Scientist: The target is the bacterial UPF0434 protein Dret_0718: MSINKELLDLLACPQCKGELEPTGAEDGLICHSCAVVYPVEDGIPVMLIDEAVSLSDWEAGKRRKHP

The starting antibody Fv, numbered sequentially along each chain, is: VH: QVQLVQSGAEVKKPGSSVKVSCKASGGTLSDSVVSWVRQAPGQGLEWMGWIIVNIGLTNYAQKFQGRVIITADESSNTAYMELNSLKSEDTAVYYCAKRLLRESYDSSGYPLRRMEIWGQGTMVTVSS VL: DIVLTQTPLSLPVSLGDQASISCRSSQSPLQSGGEISLHWYLQKPGQSPKLLIYKASNRASGVPDRFSGSGSGTDFTLKISRVEAEDLGVYFCSQAGPGGLTTFGAGTKLELK

The predicted pose of the binder on its target:
């Protein structure tokens, strides 16, 4: 529900250009190569390197890079 | 303070195209999503699409798919909306609006309120 | 396709009244991850729209605290605790769906009796 498949197919990690995988809740896009998650806000992917959350932090429930 | 200034009013013939510009000052578009919304005379708001400026990715309302092209030029800090194959029903005021891609927080972790900046609107009239 | 139904379409008030505007969605605006992608705008006569409330209940920058938003499921409400002259205009709700595809309600005109 957060992002459609057509849009996902056009996206690449802004850091490494690798493929992105939706999180289980579809509230983020995972780059496994960079070990980060890009949040999805109002159905729009936050494709900003400086706003990516580490995958380990995301899995621990953290949804932003900074406190 | 951030402002969006749009290009001037246009009168167009059916079947032609229009390209409306939306220039930001006092801030960058590079960290923003820019949306285009139109309003026919006396009517409500109709969302057309958005662009994630730094990567150039767009998404459009199905109604406009194939007729609308939204672009941005980071070097001139300007977004554009081009609407092709104009019909009289396309007569409207066209607005651009921007917000930051990521909602922001202050250094203490408190959320900053969302700021959404709208351009002044561009009247496009389609008539014979 | 998401349809937003606003009621009433016209709301006559006296200054100082409390006002309440409803937005009902054909599909819950609750996103995966828990965010509610339903927003409220005011368009004053001759002006561009202005964001008032985002994510159902958060006031946007510069919006006075007499404006509040609430709701859950498919039913959402904007309240103005004490209407002032500068609050007159047309109120729109909006909803973002997957891929940020957005719909607006038809609007509610807040006007003097």
């Amino acid at each position: 529900m957060s992002i459609n498949k057509e849009l996902l197919d056009l996206l690449a990690c802004p850091q490494c250009k690798g493929e992105l995988e939706p999180t289980g809740a579809e509230d983020g896009l995972i780059c496994h190569s960079c070990a980060v998650v890009y949040p999805v806000e109002d159905g729009i992917p936050v494709m900003l390197i400086d706003e990516a959350v580490s995958l380990s932090d995301w899995e621990a429930g953290k949804r932003r890079k900074h406190p | 303070q951030v402002q969006l200034v749009q290009s001037g009013a246009e009168v167009k013939k059916p079947g032609s195209s229009v390209k409306v510009s939306c220039k930001a000052s006092g801030g960058t578009l590079s960290d923003s999503v820019v949306s285009w919304v139109r309003q026919a005379p006396g009517q409500g708001l109709e969302w057309m699409g958005w662009i994630i400026v730094n990567i150039g990715l767009t998404n459009y309302a199905q109604k406009f798919q194939g007729r609308v092209i939204i672009t941005a030029d980071e070097s001139s800090n300007t977004a554009y909306m081009e609407l092709n194959s104009l019909k009289s029903e396309d007569t409207a005021v066209y607005y651009c609006a921007k917000r930051l891609l990521r909602e922001s927080y202050d250094s203490s972790g408190y959320p900053l309120r969302r700021m959404e900046i709208w351009g002044q609107g561009t009247m496009v009239t389609v008539s014979s | 396709d998401i349809v937003l139904t606003q009621t009433p379409l016209s709301l006559p008030v006296s200054l100082g009244d409390q006002a309440s505007i409803s937005c009902r969605s054909s599909q819950s605006p609750l996103q995966s991850g828990g965010e509610i992608s339903l927003h409220w705008y005011l368009q004053k006569p001759g002006q561009s729209p202005k964001l008032l409330i985002y994510k159902a209940s958060n006031r946007a920058s510069g919006v006075p605290d007499r404006f509040s938003g609430s709701g859950s499921g498919t039913d959402f409400t904007l309240k103005i605790s004490r209407v002032e002259a500068e609050d007159l205009g047309v109120y729109f709700c909006s909803q973002a769906g997957p891929g940020g595809l957005t719909t607006f309600g038809a609007g509610t005109k807040l006007e003097l009796k």

All structures and binding outcomes here are predictions, with no experiment behind them.

The first design combines VH L100D and R114Y. VH L100 has no steady target contact, while VH R114 forms a salt bridge with target D42. What happens?

Colleague: It is predicted to bind far worse, with no reliable pose. Tyrosine cannot replace arginine's positive charge, and the added aspartate may also disturb CDR-H3.

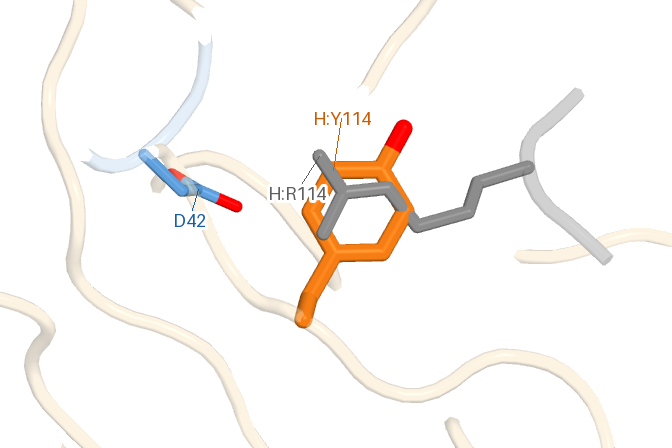
VH R114Y overlaid on the incumbent's pose near target D42, with the old side chain gray, the new orange and target residues blue. Only one of the repeated predictions is pictured each time, with dashes for its possible hydrogen bonds; only those that persist from model to model count as bonds in the text.

Scientist: What about VL S32N and G100R? The serine and the glycine's backbone hydrogen-bond to the target backbone at A25 and G43, respectively.

Colleague: That design ranks lower. VL N32 only grazes target A25 and E26, and VL R100 only brushes target N4. Both hydrogen bonds disappear, as do two VL contacts with target D42, suggesting that the larger side chains displace these loops.

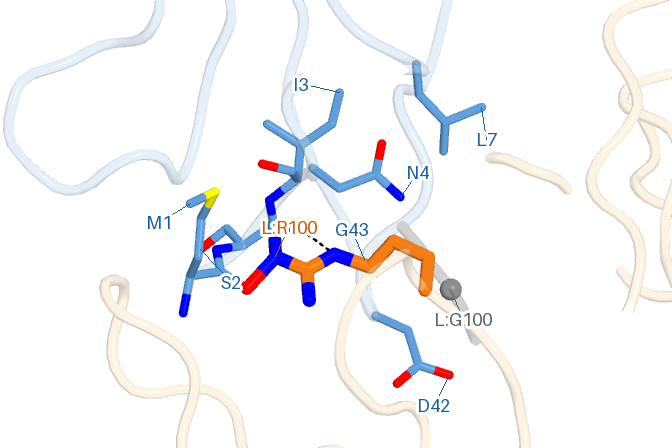
VL G100R with target residues including N4, D42 and G43.

Scientist: Next come VH L101Y and Y105F. The leucine rests against target V46 and L48, the tyrosine against target R64.

Colleague: The rank hardly moves, so the incumbent stays. VH Y101 meets target P67 instead, and VH F105 has no lasting contact. VH R99 gains a salt bridge with target E41, which may offset the lost packing.

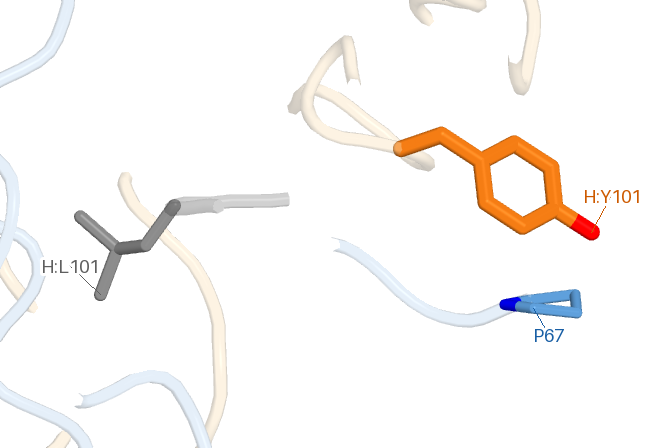
VH L101Y near target P67, with the old binder overlaid on the new pose.

Scientist: And VH L57P with VL G100E? The leucine touches target L7, L10 and L11; the glycine bonds to target G43.

Colleague: By the model, binding is far less likely, and no dependable pose emerges. Proline could distort CDR-H2, while glutamate brings bulk and negative charge near target D42. Either might be responsible.

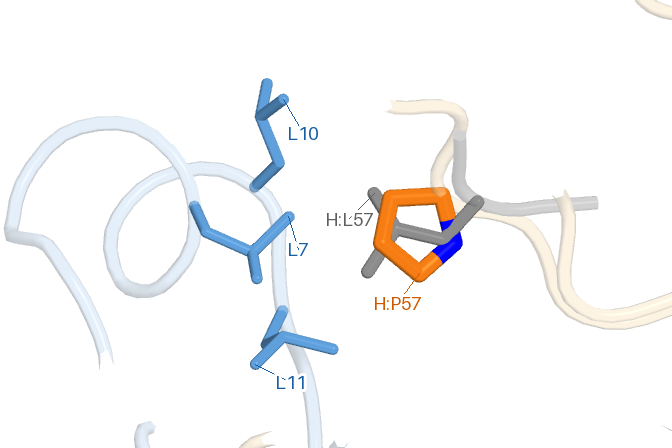
VH L57P overlaid on the incumbent's pose beside target L7, L10 and L11.

Scientist: Suppose we take VH L57F at that same leucine patch, plus VL S32D, replacing the serine bonded to target A25.

Colleague: Together they are predicted to be harmless, but the incumbent remains. VH F57 touches all three leucines, so the patch apparently accepts another hydrophobic shape. VL D32 bonds to the backbone of target M1, though it sits near the like charge of target E26.

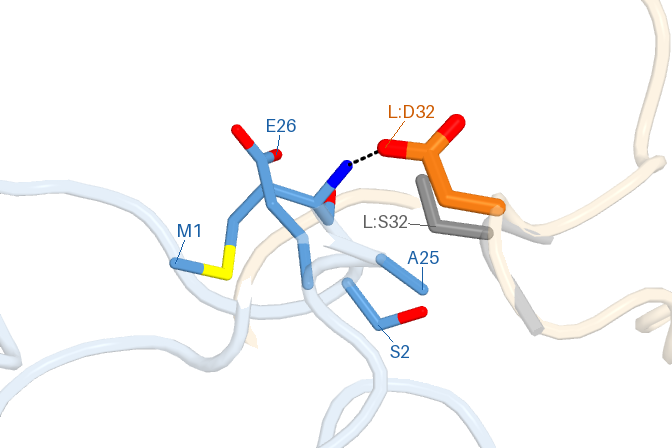
VL S32D with target M1, S2, A25 and E26.

Scientist: How do VH I52V and VL G100S fare? The isoleucine lies against target I44 and P45, and the glycine bonds to target G43.

Colleague: They rank far lower. The shorter VH V52 scarcely reaches its partners. VL S100 still bonds to target G43, but VL H39 loses its hydrogen bond to target D42. Looser packing and a disturbed polar network probably both matter.

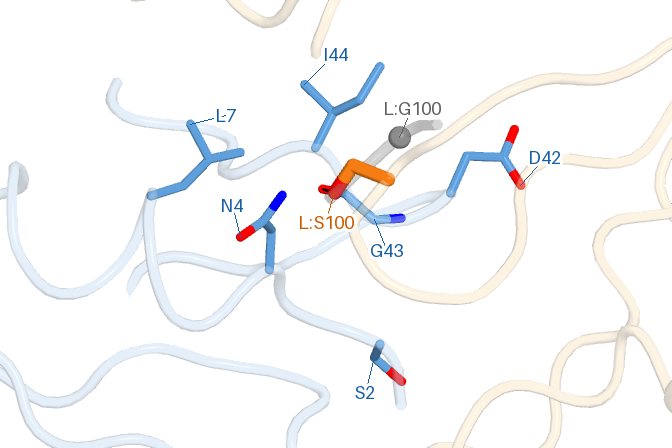
VL G100S with target residues including D42, G43 and I44.

Scientist: Now VL Q31N and P98T. The glutamine grazes target M1 and S2, while the proline sits against target M1.

Colleague: Predicted binding is much worse, and the complex cannot be placed confidently. Losing proline's rigidity may reshape CDR-L3, although the two substitutions cannot be separated.

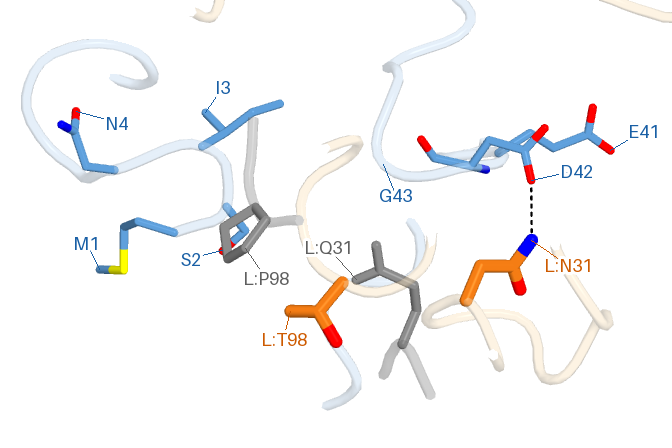
VL Q31N and P98T with target residues including M1 and S2.

Scientist: What if VH R114Y accompanies VL S32A? The arginine pairs with target D42, and the serine bonds to target A25.

Colleague: The pair is predicted to be very harmful, leaving no trustworthy pose. Losing the salt bridge is a plausible cause, but alanine also removes a hydrogen-bonding hydroxyl.

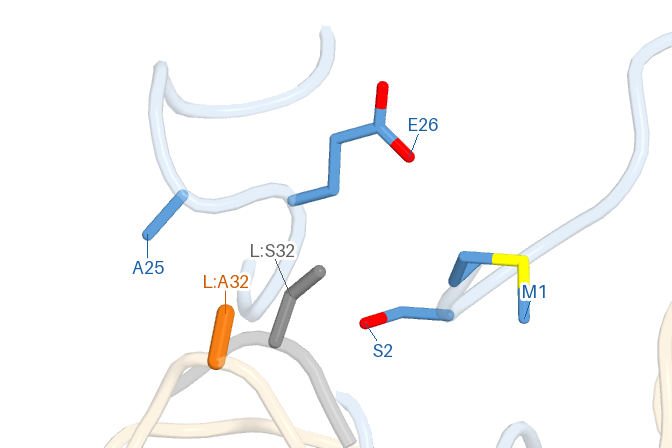
VL S32A overlaid on the incumbent's pose near target M1, S2, A25 and E26.

Scientist: Consider VH N59V and VL G100V. The asparagine lightly touches target N4 and L7; the glycine pairs its backbone with target G43.

Colleague: This ranks far lower, without a reliable pose. Every design replacing VL G100 loses ground, suggesting that the loop needs glycine's small size or flexibility, though each carries a second substitution.

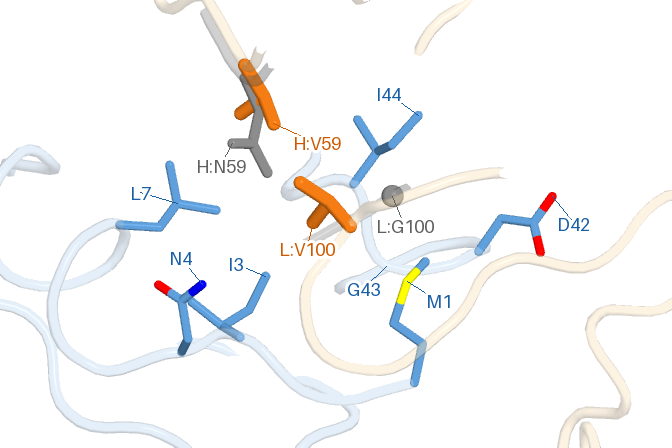
VL G100V and VH N59V with target residues including N4, L7 and G43.

Scientist: What of VH L57I and Y110N? The leucine covers target L7, L10 and L11, while the tyrosine has no steady partner.

Colleague: This design is predicted to bind better and becomes the incumbent. VH I57 keeps target L10 and L11, and VH N110 makes no steady contact. The contacts do not explain the gain.

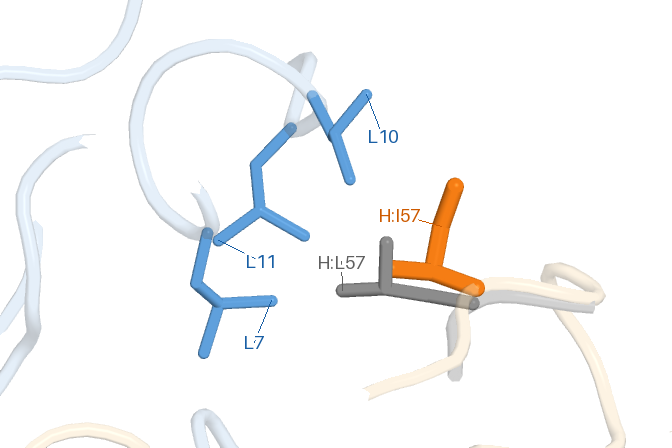
VH L57I with target L7, L10 and L11.

Scientist: From there, take VH L101G and VL L101G. The VH leucine rests on target L48; the VL leucine just brushes target N4.

Colleague: The model makes binding much less likely and finds no convincing pose. Glycines remove hydrophobic surface and may leave both CDR3 loops too flexible.

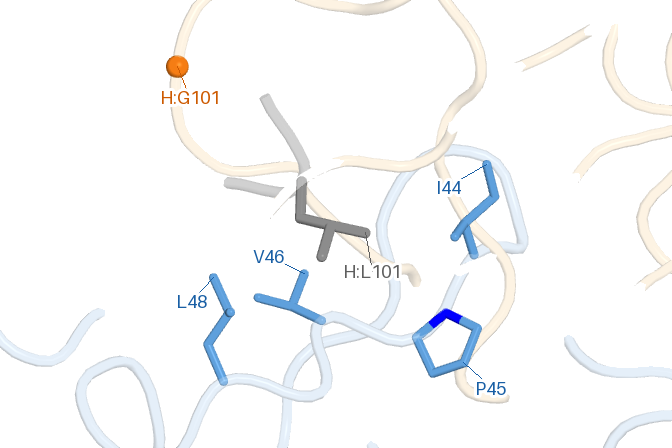
VH L101G overlaid on the incumbent's pose near target I44, P45, V46 and L48.

Scientist: And VH W50F with R102H? The tryptophan touches target I44. The arginine lies against target P39, V46 and E51, pairs with target E41 and bonds to the backbone of target R63.

Colleague: That ranks far below the incumbent. VH F50 retains target I44, while VH H102 touches target L48 and E51 but makes neither polar link. Histidine, shorter and mostly neutral, probably suits this acidic region poorly, though the smaller ring at VH 50 may contribute.

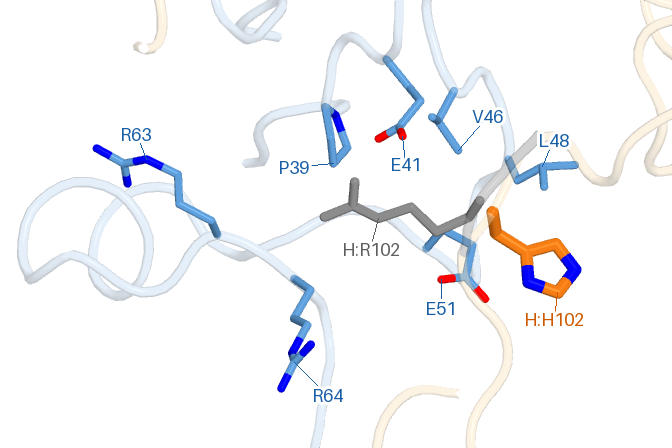
VH R102H with target residues including E41, L48, E51 and R63.

Scientist: Another design combines VH T58S and R114Y. The threonine has no steady contact, while the arginine forms salt bridges with target E41 and D42. How does it do?

Colleague: It is predicted to bind far worse, with no dependable pose. VH R114Y fares this way with three different companions, which strongly suggests that the arginine's charge pairing matters.

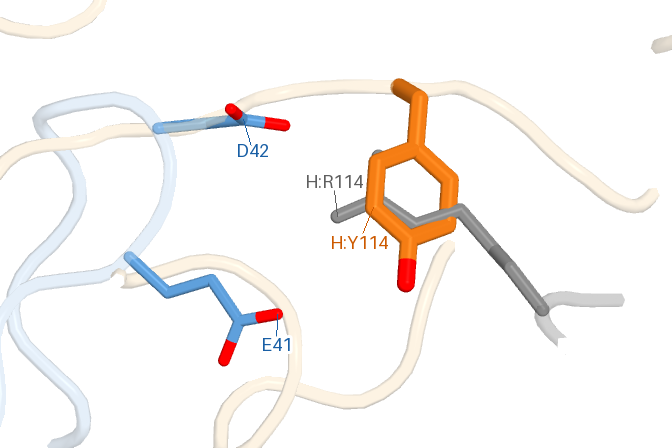
VH R114Y overlaid on the incumbent's pose near target E41 and D42.

Scientist: Next are VH I55V and I57L. The first isoleucine contacts target M47, the second target L10 and L11.

Colleague: Predicted binding is about the same, and neither is kept. VH V55 still reaches target M47, which VH I52 now also touches, and VH L57 meets target L7 and L11. Modest hydrophobic exchanges seem tolerated here, with no clear preference for isoleucine over leucine at VH 57.

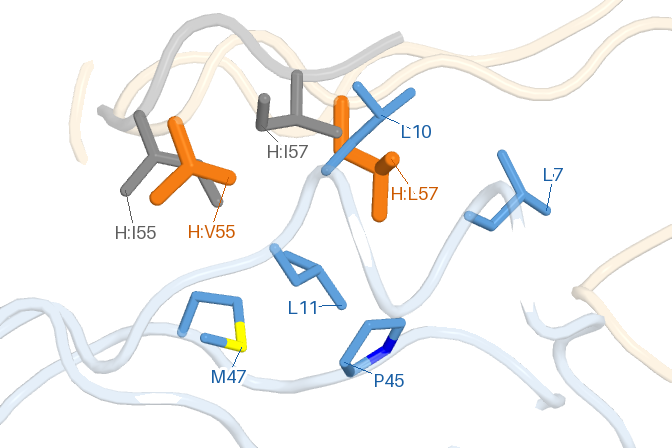
VH I57L and I55V with target L7, L10, L11, P45 and M47.

Scientist: How about VH I52L and VL L101R? The isoleucine sits on target I44 and P45, and the leucine grazes target N4.

Colleague: The design ranks higher, and both carry forward. VH L52 keeps the same partners, while VL R101 has no steady contact. Elsewhere, VH R102 gains a salt bridge with target E51, and VH L100 and R114 gain hydrogen bonds to target H66 and P67, respectively. The benefit may come indirectly, through how CDR-H3 settles.

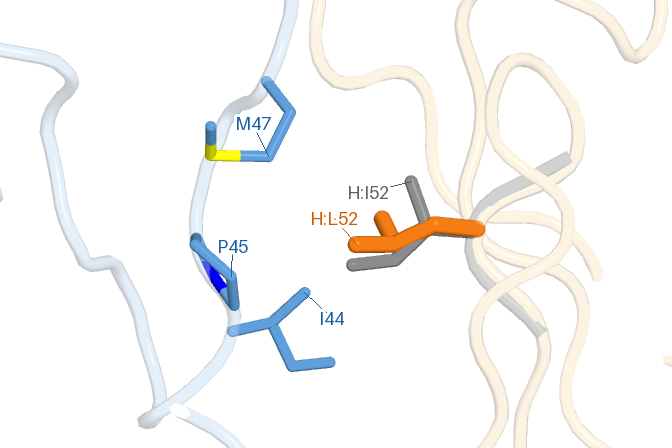
VH I52L with target I44, P45 and M47.

Scientist: Then VH I57L with VL P98W? The isoleucine now touches target L11, and the proline target M1.

Colleague: Binding is less likely, by the model. VH L57 reaches target L7, L10 and L11, and VL W98 covers target M1 and S2, yet VL K55 loses its hold on target P67. Since leucine is tolerated in earlier designs, the bulky tryptophan is the likelier cause.

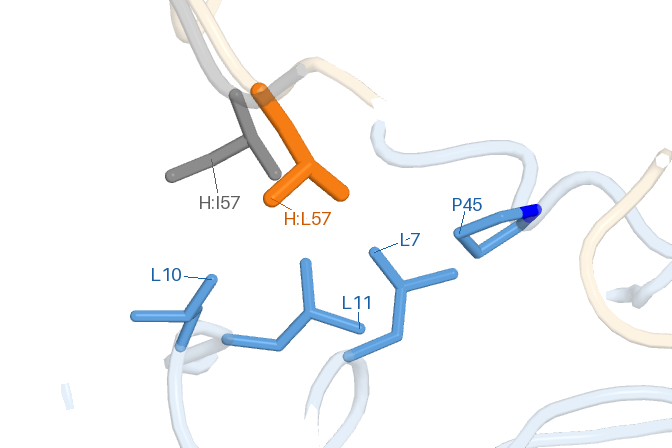
VH I57L with target L7, L10, L11 and P45.

Scientist: What happens with VH S30A and L101Y? The serine skims target L48; the leucine touches target V46 and makes a backbone hydrogen bond to target R64.

Colleague: They are predicted to be very harmful. VH A30 still skims target L48, but VH Y101 has no steady contact, and VH L100 and R102 lose their links to target H66 and D50, respectively. The earlier design with this tyrosine holds its rank, so its effect may depend on the surrounding loop, or the alanine may contribute.

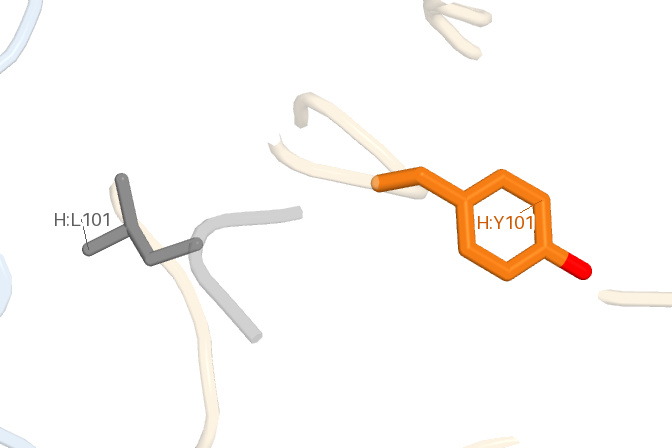
VH L101Y, with the old binder overlaid on the new pose.

Scientist: Which design is best overall?

Colleague: The one carrying VH I52L, L57I and Y110N with VL L101R. It ranks far higher than the start and has a confident predicted interface: VH: QVQLVQSGAEVKKPGSSVKVSCKASGGTLSDSVVSWVRQAPGQGLEWMGWILVNIGITNYAQKFQGRVIITADESSNTAYMELNSLKSEDTAVYYCAKRLLRESYDSSGNPLRRMEIWGQGTMVTVSS VL: DIVLTQTPLSLPVSLGDQASISCRSSQSPLQSGGEISLHWYLQKPGQSPKLLIYKASNRASGVPDRFSGSGSGTDFTLKISRVEAEDLGVYFCSQAGPGGRTTFGAGTKLELK

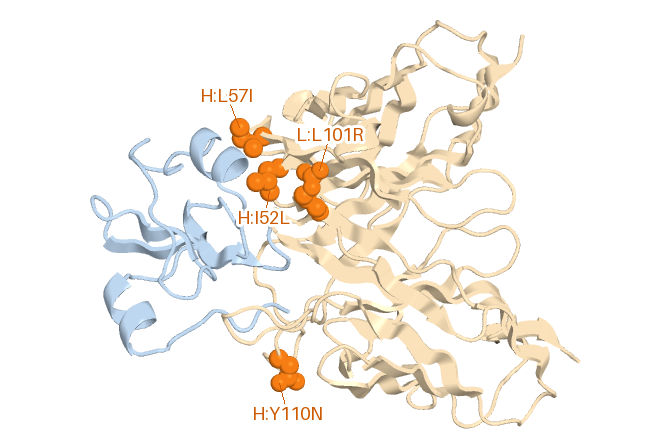
The final complex, with the target pale blue, the binder pale orange and side chains differing from the start as orange spheres.

Scientist: What does this target want from a binder?

Colleague: The predictions favor hydrophobic side chains at VH 50, 52, 55 and 57, covering target I44, P45, M47 and the leucine patch. They favor arginines at VH 102 and 114 facing the target's acidic residues, with VL H39 also bonding to target D42. Leucine suits VH 101 beside target V46, proline suits VL 98 beside target M1, and glycine suits VL 100 against the backbone of target G43. Because the substitutions come in pairs, individual roles are inferred, but the predictions argue against replacing those arginines, enlarging VL G100, exchanging VL P98, or putting proline or glycine in place of contacting leucines.